A surface built largely from alanine, valine and proline offers a binder only small side chains to grip and few obvious partners for hydrogen bonds. This is the problem posed by the site considered here, on an ASCH domain-containing protein from Dikarya. A helix and the loop after it form a mostly nonpolar patch with arginines nearby, and a binder must cover it while accommodating both these charges and the exposed backbone of the loop. All structures and binding outcomes below are computed, and none comes from an experiment.

The target sequence is: MSSVDPSRPDIVVFMARASATLGRALPPPKDIFHFGGSSPRLADERLHLAIEGKKSATTSWPVPEPLHWGVGDLSVILDGAGRPRALMRTTSLVQCSFRDVEEDFALAEAEGDYEAYRTGHVAFYREQEGGEAFGEDSIVLCERFEVIYSAEARGEDDGLVEDVGAGQNRQ

The starting design, a helical minibinder of 77 residues, is: DKYEIFQKLIKDFLDDDDDDENFKKIEKILEEAAKLATDDDEVVYALFYFLYVLYYKGVIGEDLFLKLLKILKSLLI

Structure prediction before any mutation:
């Protein structure tokens, strides 16, 4: 359910460079996204935490319908300017109620302690259209991942700067 | 402009199933384009784009794709 076209030239070049670097022919990504919702600064911060290996988990709500990626699939993480910067492989996908999200998962999101995780996600989801429905019984997608490749930002004019809707759900 | 050239070339390859013929044509394209790449990073980007789309669309297989990537890298050094 990504709004980013995986055939966009900068995404394709990013994948080609990843393939060359890793010495493996990589399949196309199943998703292309950024962290941080509508905040470019937050998108950059969370991206860097993921590249450093400090962030290895992300929570999504609502759960995408249909869910277009699974364990083993690749996703491209964009920076705050919409440029492809990291390639991740999904290592775990679990759906559970928000109430049931475990502390070790929350800490893997690198957003502070357990209470900071909970407070921040409630605020983030409730700001979205329809977000007043979010609560303790809401079903969230808990994803663990590994960053397998990252790259320096490429030029400013990448073709991603267009009026696309906010609503990237992966935190 | 440069992506348009490679997009047209990709379309021509989509109807061709001969890997040996495709390898020779692709190698010749890489050699010619590498001459233009010395002062133009967009040509370099377009060549990576070209190879990955050929692989992604099934025109070339994994082994050929990796071989052509090695050739491209050697032409740009």
């Amino acid at each position: 359910m990504s709004s980013v076209d995986p055939s966009r030239p900068d995404i394709v070049v990013f994948m080609a460079r990843a393939s060359a670097t890793l010495g493996r022919a990589l399949p196309p990504p199943k998703d292309i996204f950024h962290f941080g919702g509508s905040s470019p600064r937050l998108a950059d911060e969370r991206l860097h935490l993921a590249i450093e290996g400090k962030k290895s988990a992300t929570t999504s709500w609502p759960v995408p319908e249909p869910l277009h990626w699974g364990v083993g699939d690749l996703s491209v993480i964009l920076d705050g300017a919409g440029r492809p910067r990291a390639l991740m492989r999904t290592t775990s996908l679990v759906q559970c109620s928000f109430r049931d999200v475990e502390e070790d998962f929350a800490l893997a999101e690198a957003e502070g302690d357990y209470e900071a995780y909970r407070t921040g996600h409630v605020a983030f989801y409730r700001e979205q259209e329809g977000g007043e429905a979010f609560g303790e019984d809401s079903i969230v997608l808990c994803e663990r991942f590994e960053v397998i490749y990252s790259a320096e930002a490429r030029g400013e004019d990448d073709g991603l700067v267009e009026d696309v809707g906010a609503g990237q759900n992966r935190q | 402009d440069k992506y348009e050239i490679f997009q047209k070339l990709i379309k021509d390859f989509l109807d061709d199933d001969d890997d040996d013929e495709n390898f020779k044509k692709i190698e010749k394209i890489l050699e010619e384009a590498a001459k233009l790449a010395t002062d133009d990073d967009e040509v370099v980007y377009a060549l990576f784009y070209f190879l990955y789309v050929l692989y992604y669309k099934g025109v070339i297989g994994e082994d050929l794709f990796l071989k052509l990537l090695k050739i491209l890298k050697s032409l740009l050094i």

The binder meets the target mainly through its helices 3 and 4. Each mutant is made from the running best, initially the starting design, and is compared with it. Mutations always refer to the binder.

## Mutant 1: Y3H/Y52L

Y3, on helix 1, rests against target P9. Y52, on helix 3, covers target V12, M15 and A16 and forms a hydrogen bond with the backbone of L26. Y3H/Y52L scores far below the starting design. The mutant cannot be placed reliably on the target, so its contacts are unknown. Leucine lacks both the ring and the hydroxyl of Y52, a plausible cost, although the histidine may also contribute.

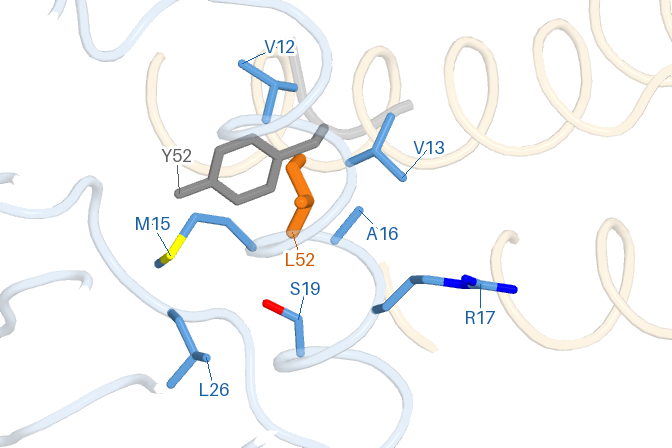
Y52L laid onto the earlier pose, with the old side chain in gray, the new one in orange and target residues, including V12, M15, A16 and L26, in blue. Each close-up shows one of several predicted models, with close polar atoms joined by dashes; some don't hold up in repeat predictions, and the text doesn't count them.

## Mutant 2: Y45A/K70Y

Y45, on helix 3, lies against target V13 and R154, whereas K70, on helix 4, has no lasting contact. The predicted effect of Y45A/K70Y is strongly negative, and no clear binding mode emerges. Alanine may be too short to cover target V13.

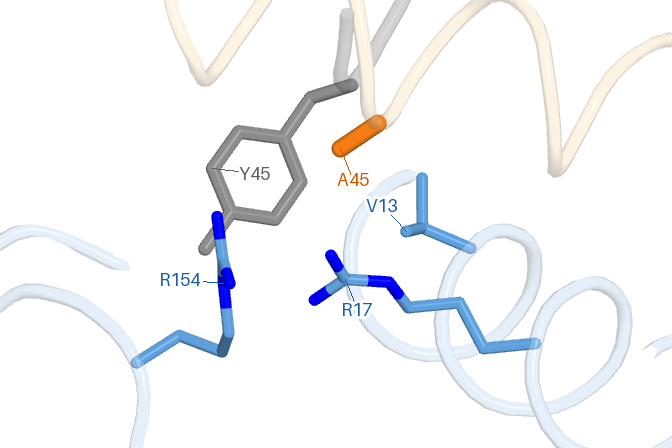
Y45A laid onto the earlier pose, beside target V13, R17 and R154.

## Mutant 3: I26A/Y45A

I26A/Y45A again trims the tyrosine that meets target V13 and R154, now along with a helix 2 isoleucine that does not engage the target. The pair is computed to be highly unfavorable and leaves the binder's position uncertain. The shared Y45A is the natural suspect, but it is never tested alone, and losing I26 could loosen the binder's own fold.

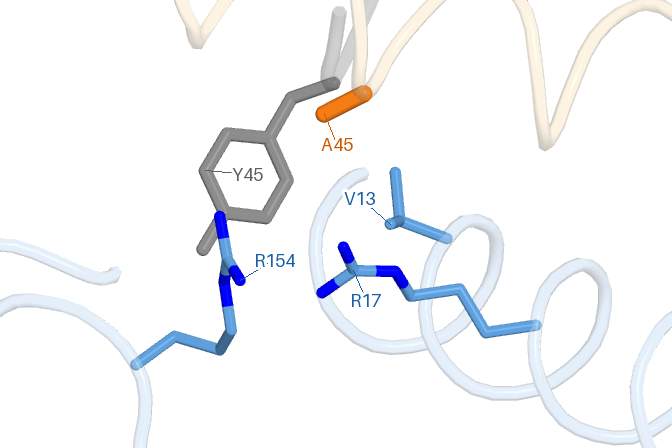
Y45A from this mutant superimposed on the earlier pose, with target V13, R17 and R154.

## Mutant 4: Y55M/F65L

Y55M/F65L replaces aromatic residues facing the target loop: Y55 on helix 3 touches target A25, and F65 on helix 4 touches S19 and A25. The mutant scores far below the starting design and has no dependable placement. Removing both rings may leave too little support for the loop, though their separate roles cannot be read from this pair.

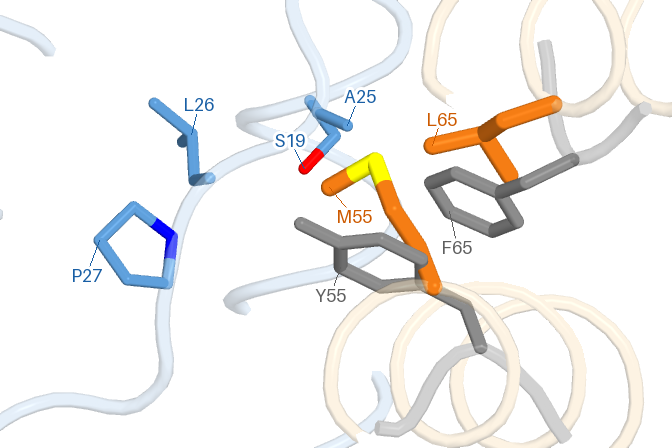
Y55M/F65L laid onto the earlier pose, near target S19, A25, L26 and P27.

## Mutant 5: Y45Q/F65L

In Y45Q/F65L, glutamine replaces the tyrosine against target V13 and R154, and leucine replaces the phenylalanine against S19 and A25. The predicted effect is large and positive, and this mutant becomes the running best.

Q45 keeps only target V13, and L65 only A25. Elsewhere, binder D41 gains a salt bridge to target R154, binder Y56 reaches target P27, and binder Y52 exchanges its contact with target V12 for one with S19. One interpretation is that glutamine, unlike alanine, is long enough to cover the valine, yet leaves R154 freer to pair with a carboxylate than tyrosine does. Neither mutation can be credited alone. F65L is evidently tolerable in this setting, which casts suspicion on Y55M in the previous mutant.

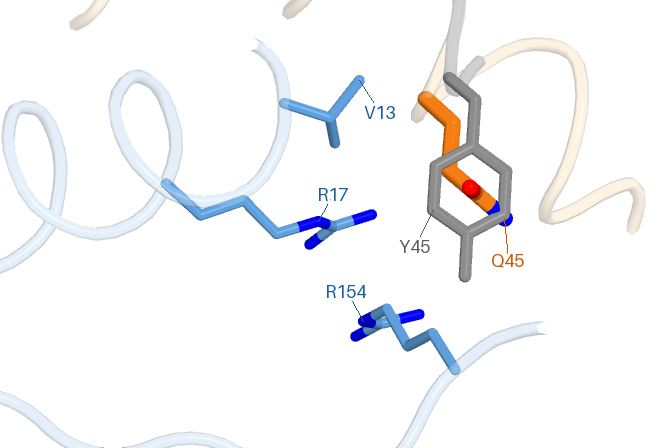
Y45Q with target V13, R17 and R154.

## Mutant 6: Q45M/Y56K

Q45M/Y56K alters the new glutamine at target V13 and the helix 3 tyrosine lying over target P27 and P28. It is computed to be very unfavorable relative to the running best, with no well-defined complex. Aromatic faces suit proline rings, so a flexible, charged lysine is probably a poor substitute. The part played by methionine is unresolved.

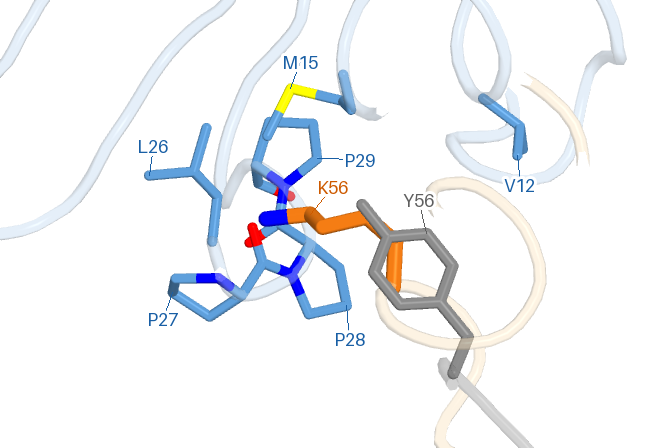
Y56K laid onto the earlier pose, facing target residues that include P27, P28 and P29.

## Mutant 7: Y49F/Y52I

In the running best, Y49 on helix 3 contacts target P9, V12 and V13. Binder Y52 contacts target M15, A16 and S19, with hydrogen bonds to S19 and the L26 backbone. Y49F/Y52I scores far below that design, and its contacts cannot be assigned with confidence. Both hydroxyls are gone, and a short, branched isoleucine is unlikely to span the target's helix and loop as Y52 does.

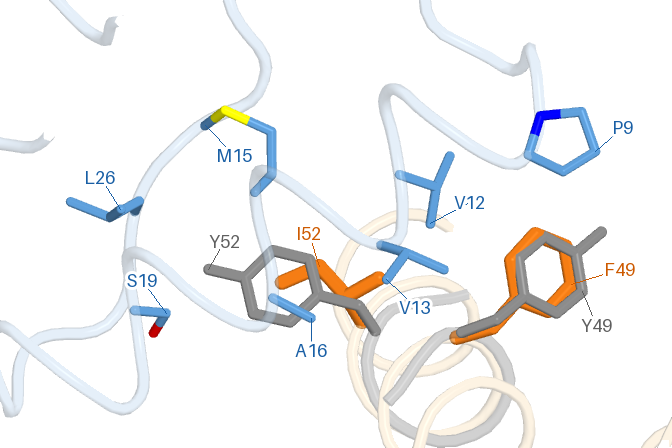
Y49F/Y52I among target P9, V12, M15, A16, S19 and L26.

## Mutant 8: E62D/L66I

On helix 4, E62 lies against target A25, and L66 against G23 and R24. E62D/L66I has a strongly negative predicted effect and yields no trustworthy arrangement of the two proteins. Since charge and hydrophobic character are preserved, the likelier cause is shape: aspartate has less reach, and isoleucine branches closer to the backbone.

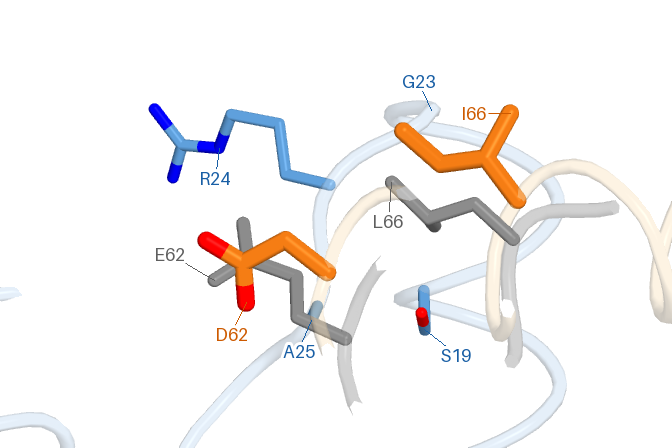
E62D/L66I laid onto the earlier pose, with target S19, G23, R24 and A25.

## Mutant 9: D39G/F48Y

D39 sits in a binder loop without a persistent target contact, while F48 on helix 3 covers target A16 and R17. D39G/F48Y is computed to be favorable, and both mutations are carried into the running best. Y48 touches the same residues as the phenylalanine, and G39 remains unengaged, so the contacts do not explain the gain. Glycine might ease the turn into helix 3, or the hydroxyl might suit the polar surroundings of the arginine.

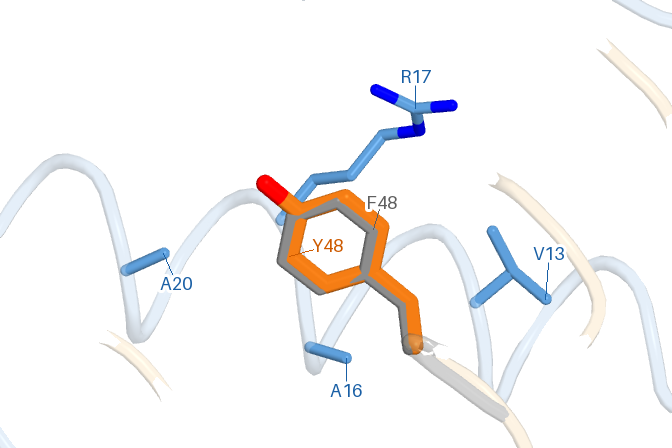
F48Y beside target V13, A16, R17 and A20.

## Mutant 10: L65M/L66F

L65M/L66F changes adjacent leucines on helix 4, the first touching target A25 and the second G23 and R24. The mutant scores far below the running best. M65 now meets target P28 and F66 meets P27, while binder L69 loses target A20. Helix 4 thus appears to shift along the loop, perhaps because the new side chains do not fit where the leucines sit.

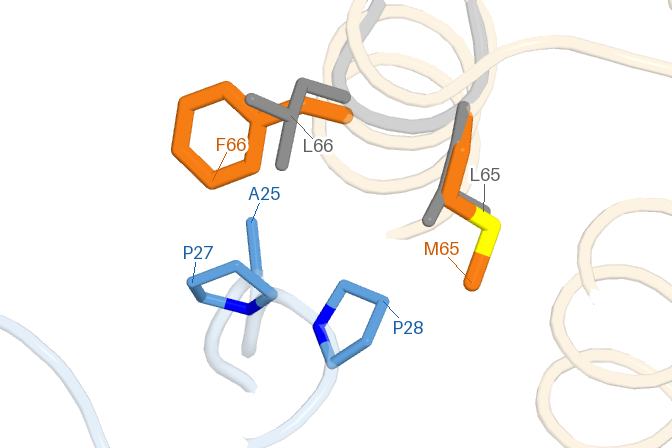
L65M/L66F with target A25, P27 and P28, the old binder laid onto the new pose.

## Mutant 11: Y55F/L65F

Binder Y55 and L65 both contact target A25. Y55F/L65F removes the hydroxyl from one and restores the starting ring at the other. The predicted effect is sharply negative, and the binding geometry is uncertain. The result fits a preference for leucine at 65, a role for the Y55 hydroxyl, or both.

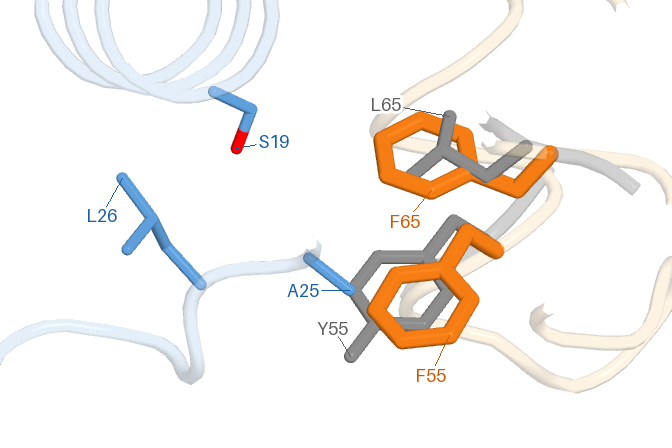
Y55F/L65F near target S19, A25 and L26.

## Mutant 12: Y52M/Y56W

Y52M/Y56W replaces the tyrosine that covers target M15, A16 and S19 and bonds to the L26 backbone, together with the tyrosine over P27 and P28. It scores below the running best. M52 contacts target V12, M15, A16 and L26. W56 spreads across target V12, M15, P27, P28 and P29 and takes over the hydrogen bond to the L26 backbone. That substitute bond may explain why the loss is milder than in the earlier mutants lacking Y52, but the broader contact does not amount to better predicted binding.

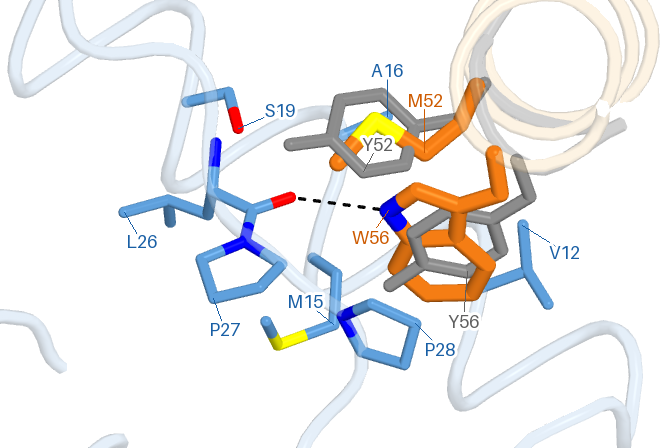
Y52M/Y56W against target V12, M15, A16, L26, P27 and P28.

## Mutant 13: Y55F/K73F

Y55F/K73F pairs removal of the hydroxyl near target A25 with replacement of a helix 4 lysine that only grazes A20. The combination is computed to be highly unfavorable, and the binder finds no convincing position. A second loss involving Y55F suggests that the hydroxyl matters, although Y55 shows no hydrogen bond to the target and K73F may carry its own cost.

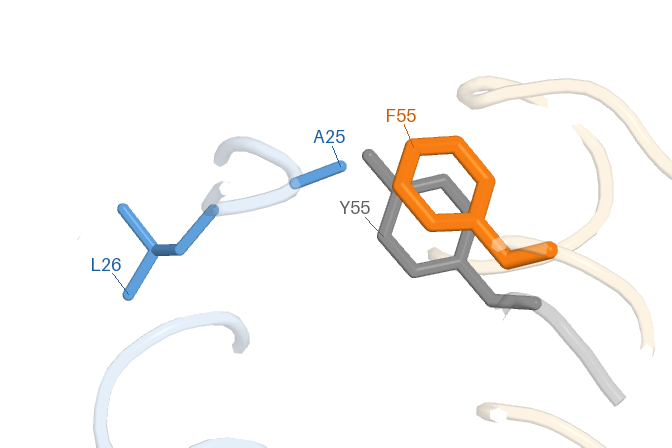
Y55F beside target A25 and L26.

## Mutant 14: Y49V/Y52F

Here binder Y49 rests on target P9 and V12, and binder Y52 links target M15, A16 and S19 to the L26 backbone. Y49V/Y52F scores far below the running best, without a reliable model of the interface. Phenylalanine keeps the ring but cannot make the backbone hydrogen bond, and valine may fall short of target P9. Either could account for the loss.

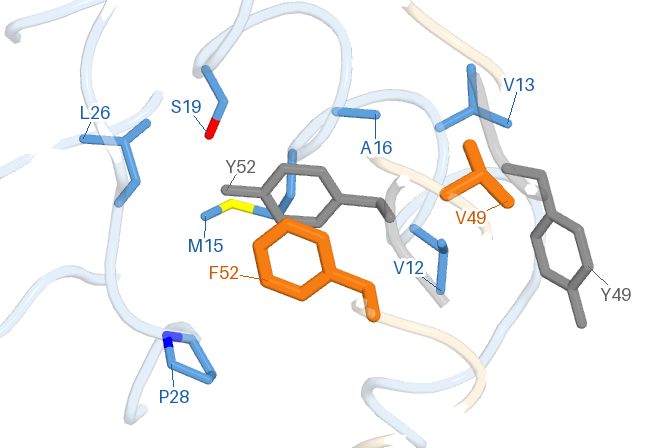
Y49V/Y52F with target V12, V13, M15, A16, S19 and L26.

## Mutant 15: D41E/L69F

D41, on helix 3, forms salt bridges with target R17 and R154 in the running best, and L69, on helix 4, sits against S19 and A20. For D41E/L69F the predicted effect is large and negative, and the new contacts are undetermined. An extra methylene could misalign the carboxylate, while phenylalanine may be too bulky where the binder approaches such small residues.

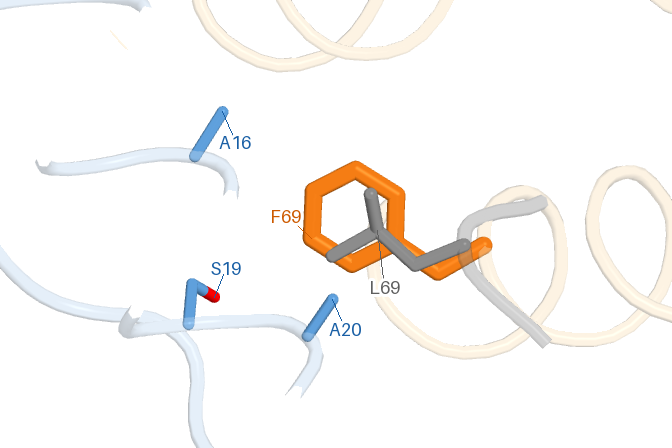
L69F facing target A16, S19 and A20.

## Mutant 16: Y48W/L69M

Y48W/L69M enlarges the ring over target A16 and R17 and puts an unbranched chain in place of the leucine at target S19 and A20. It is computed to be very unfavorable, with no settled orientation on the target. As phenylalanine and tyrosine both fit at 48, the indole may exceed the available space, though methionine at 69 could also be responsible.

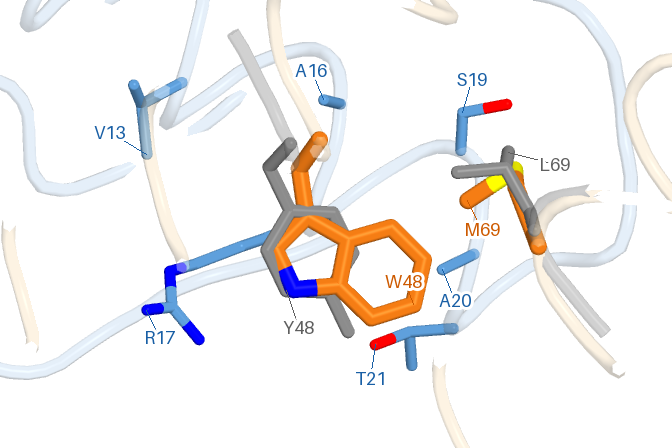
Y48W/L69M laid onto the earlier pose, with target A16, R17, S19 and A20.

## Mutant 17: Y52T/V53G

Y52T/V53G changes the tyrosine spanning target M15, A16, S19 and the L26 backbone, and its helix 3 neighbour, which brushes target V12. The mutant scores far below the running best, and where it would sit is unclear. The threonine hydroxyl probably cannot reach the loop, and glycine may destabilize the helix that carries much of the interface.

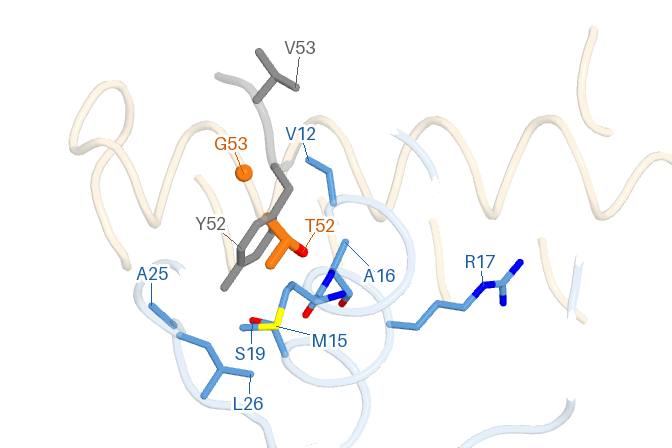
Y52T/V53G laid onto the earlier pose, near target V12, M15, A16, S19 and L26.

## Mutant 18: Y48R/K73Y

Binder Y48 covers target A16 and R17, whereas K73 makes only marginal contact with target A20. The predicted effect of Y48R/K73Y is strongly negative, and no credible complex results. Arginine at 48 would remove an aromatic face and bring a positive charge beside target R17, a likely penalty that cannot be separated from the effect of K73Y.

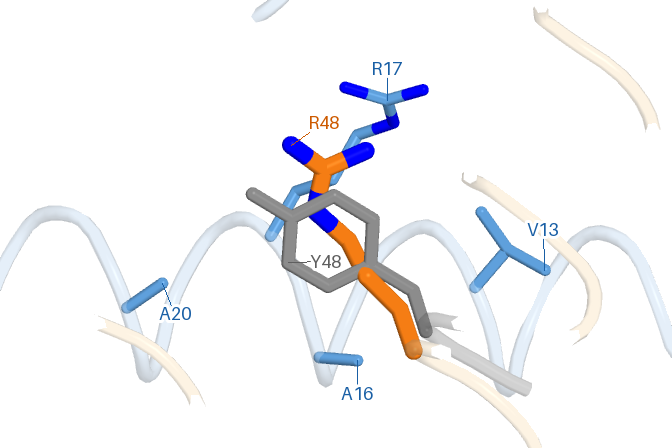
Y48R laid onto the earlier pose, beside target V13, A16, R17 and A20.

## The resulting design and its interface

The best design overall is mutant 9, which carries D39G/Y45Q/F48Y/F65L. It scores far above the starting design, and its interface is predicted with confidence.

Its sequence is: DKYEIFQKLIKDFLDDDDDDENFKKIEKILEEAAKLATGDDEVVQALYYFLYVLYYKGVIGEDLLLKLLKILKSLLI

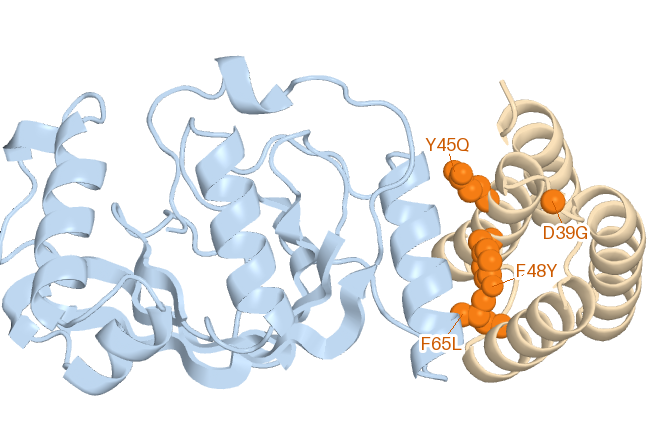
The whole final complex, with the target in pale blue, the binder in pale orange and the side chains that differ from the start as orange spheres.

Because every mutant combines two mutations, the preferences of individual positions remain inferences. The predictions favor a row of tyrosines on binder helix 3: Y48 over target A16 and R17, Y49 over P9 and V12, Y55 at A25, and Y56 against P27 and P28. At their centre, binder Y52 covers the target helix and forms a hydrogen bond with the backbone of target L26, and every mutant that replaces it scores lower. Near the start of helix 3 the favored residues are polar, with glutamine at 45 against target V13 and aspartate at 41 paired with target R17 and R154. On helix 4, leucines at 65, 66 and 69, together with E62, follow the target from S19 and A20 into the loop at G23 to A25, while binder Y3 adds a contact with target P9.

The predictions argue against stripping rings or hydroxyls from the central tyrosines, cutting position 45 back to alanine, placing positive charge at 48 or 56, and enlarging or reshaping the helix 4 leucines. What this target appears to want is close aromatic and aliphatic coverage of its small side chains, a hydrogen bond to its loop backbone, and an acidic partner for R17 and R154.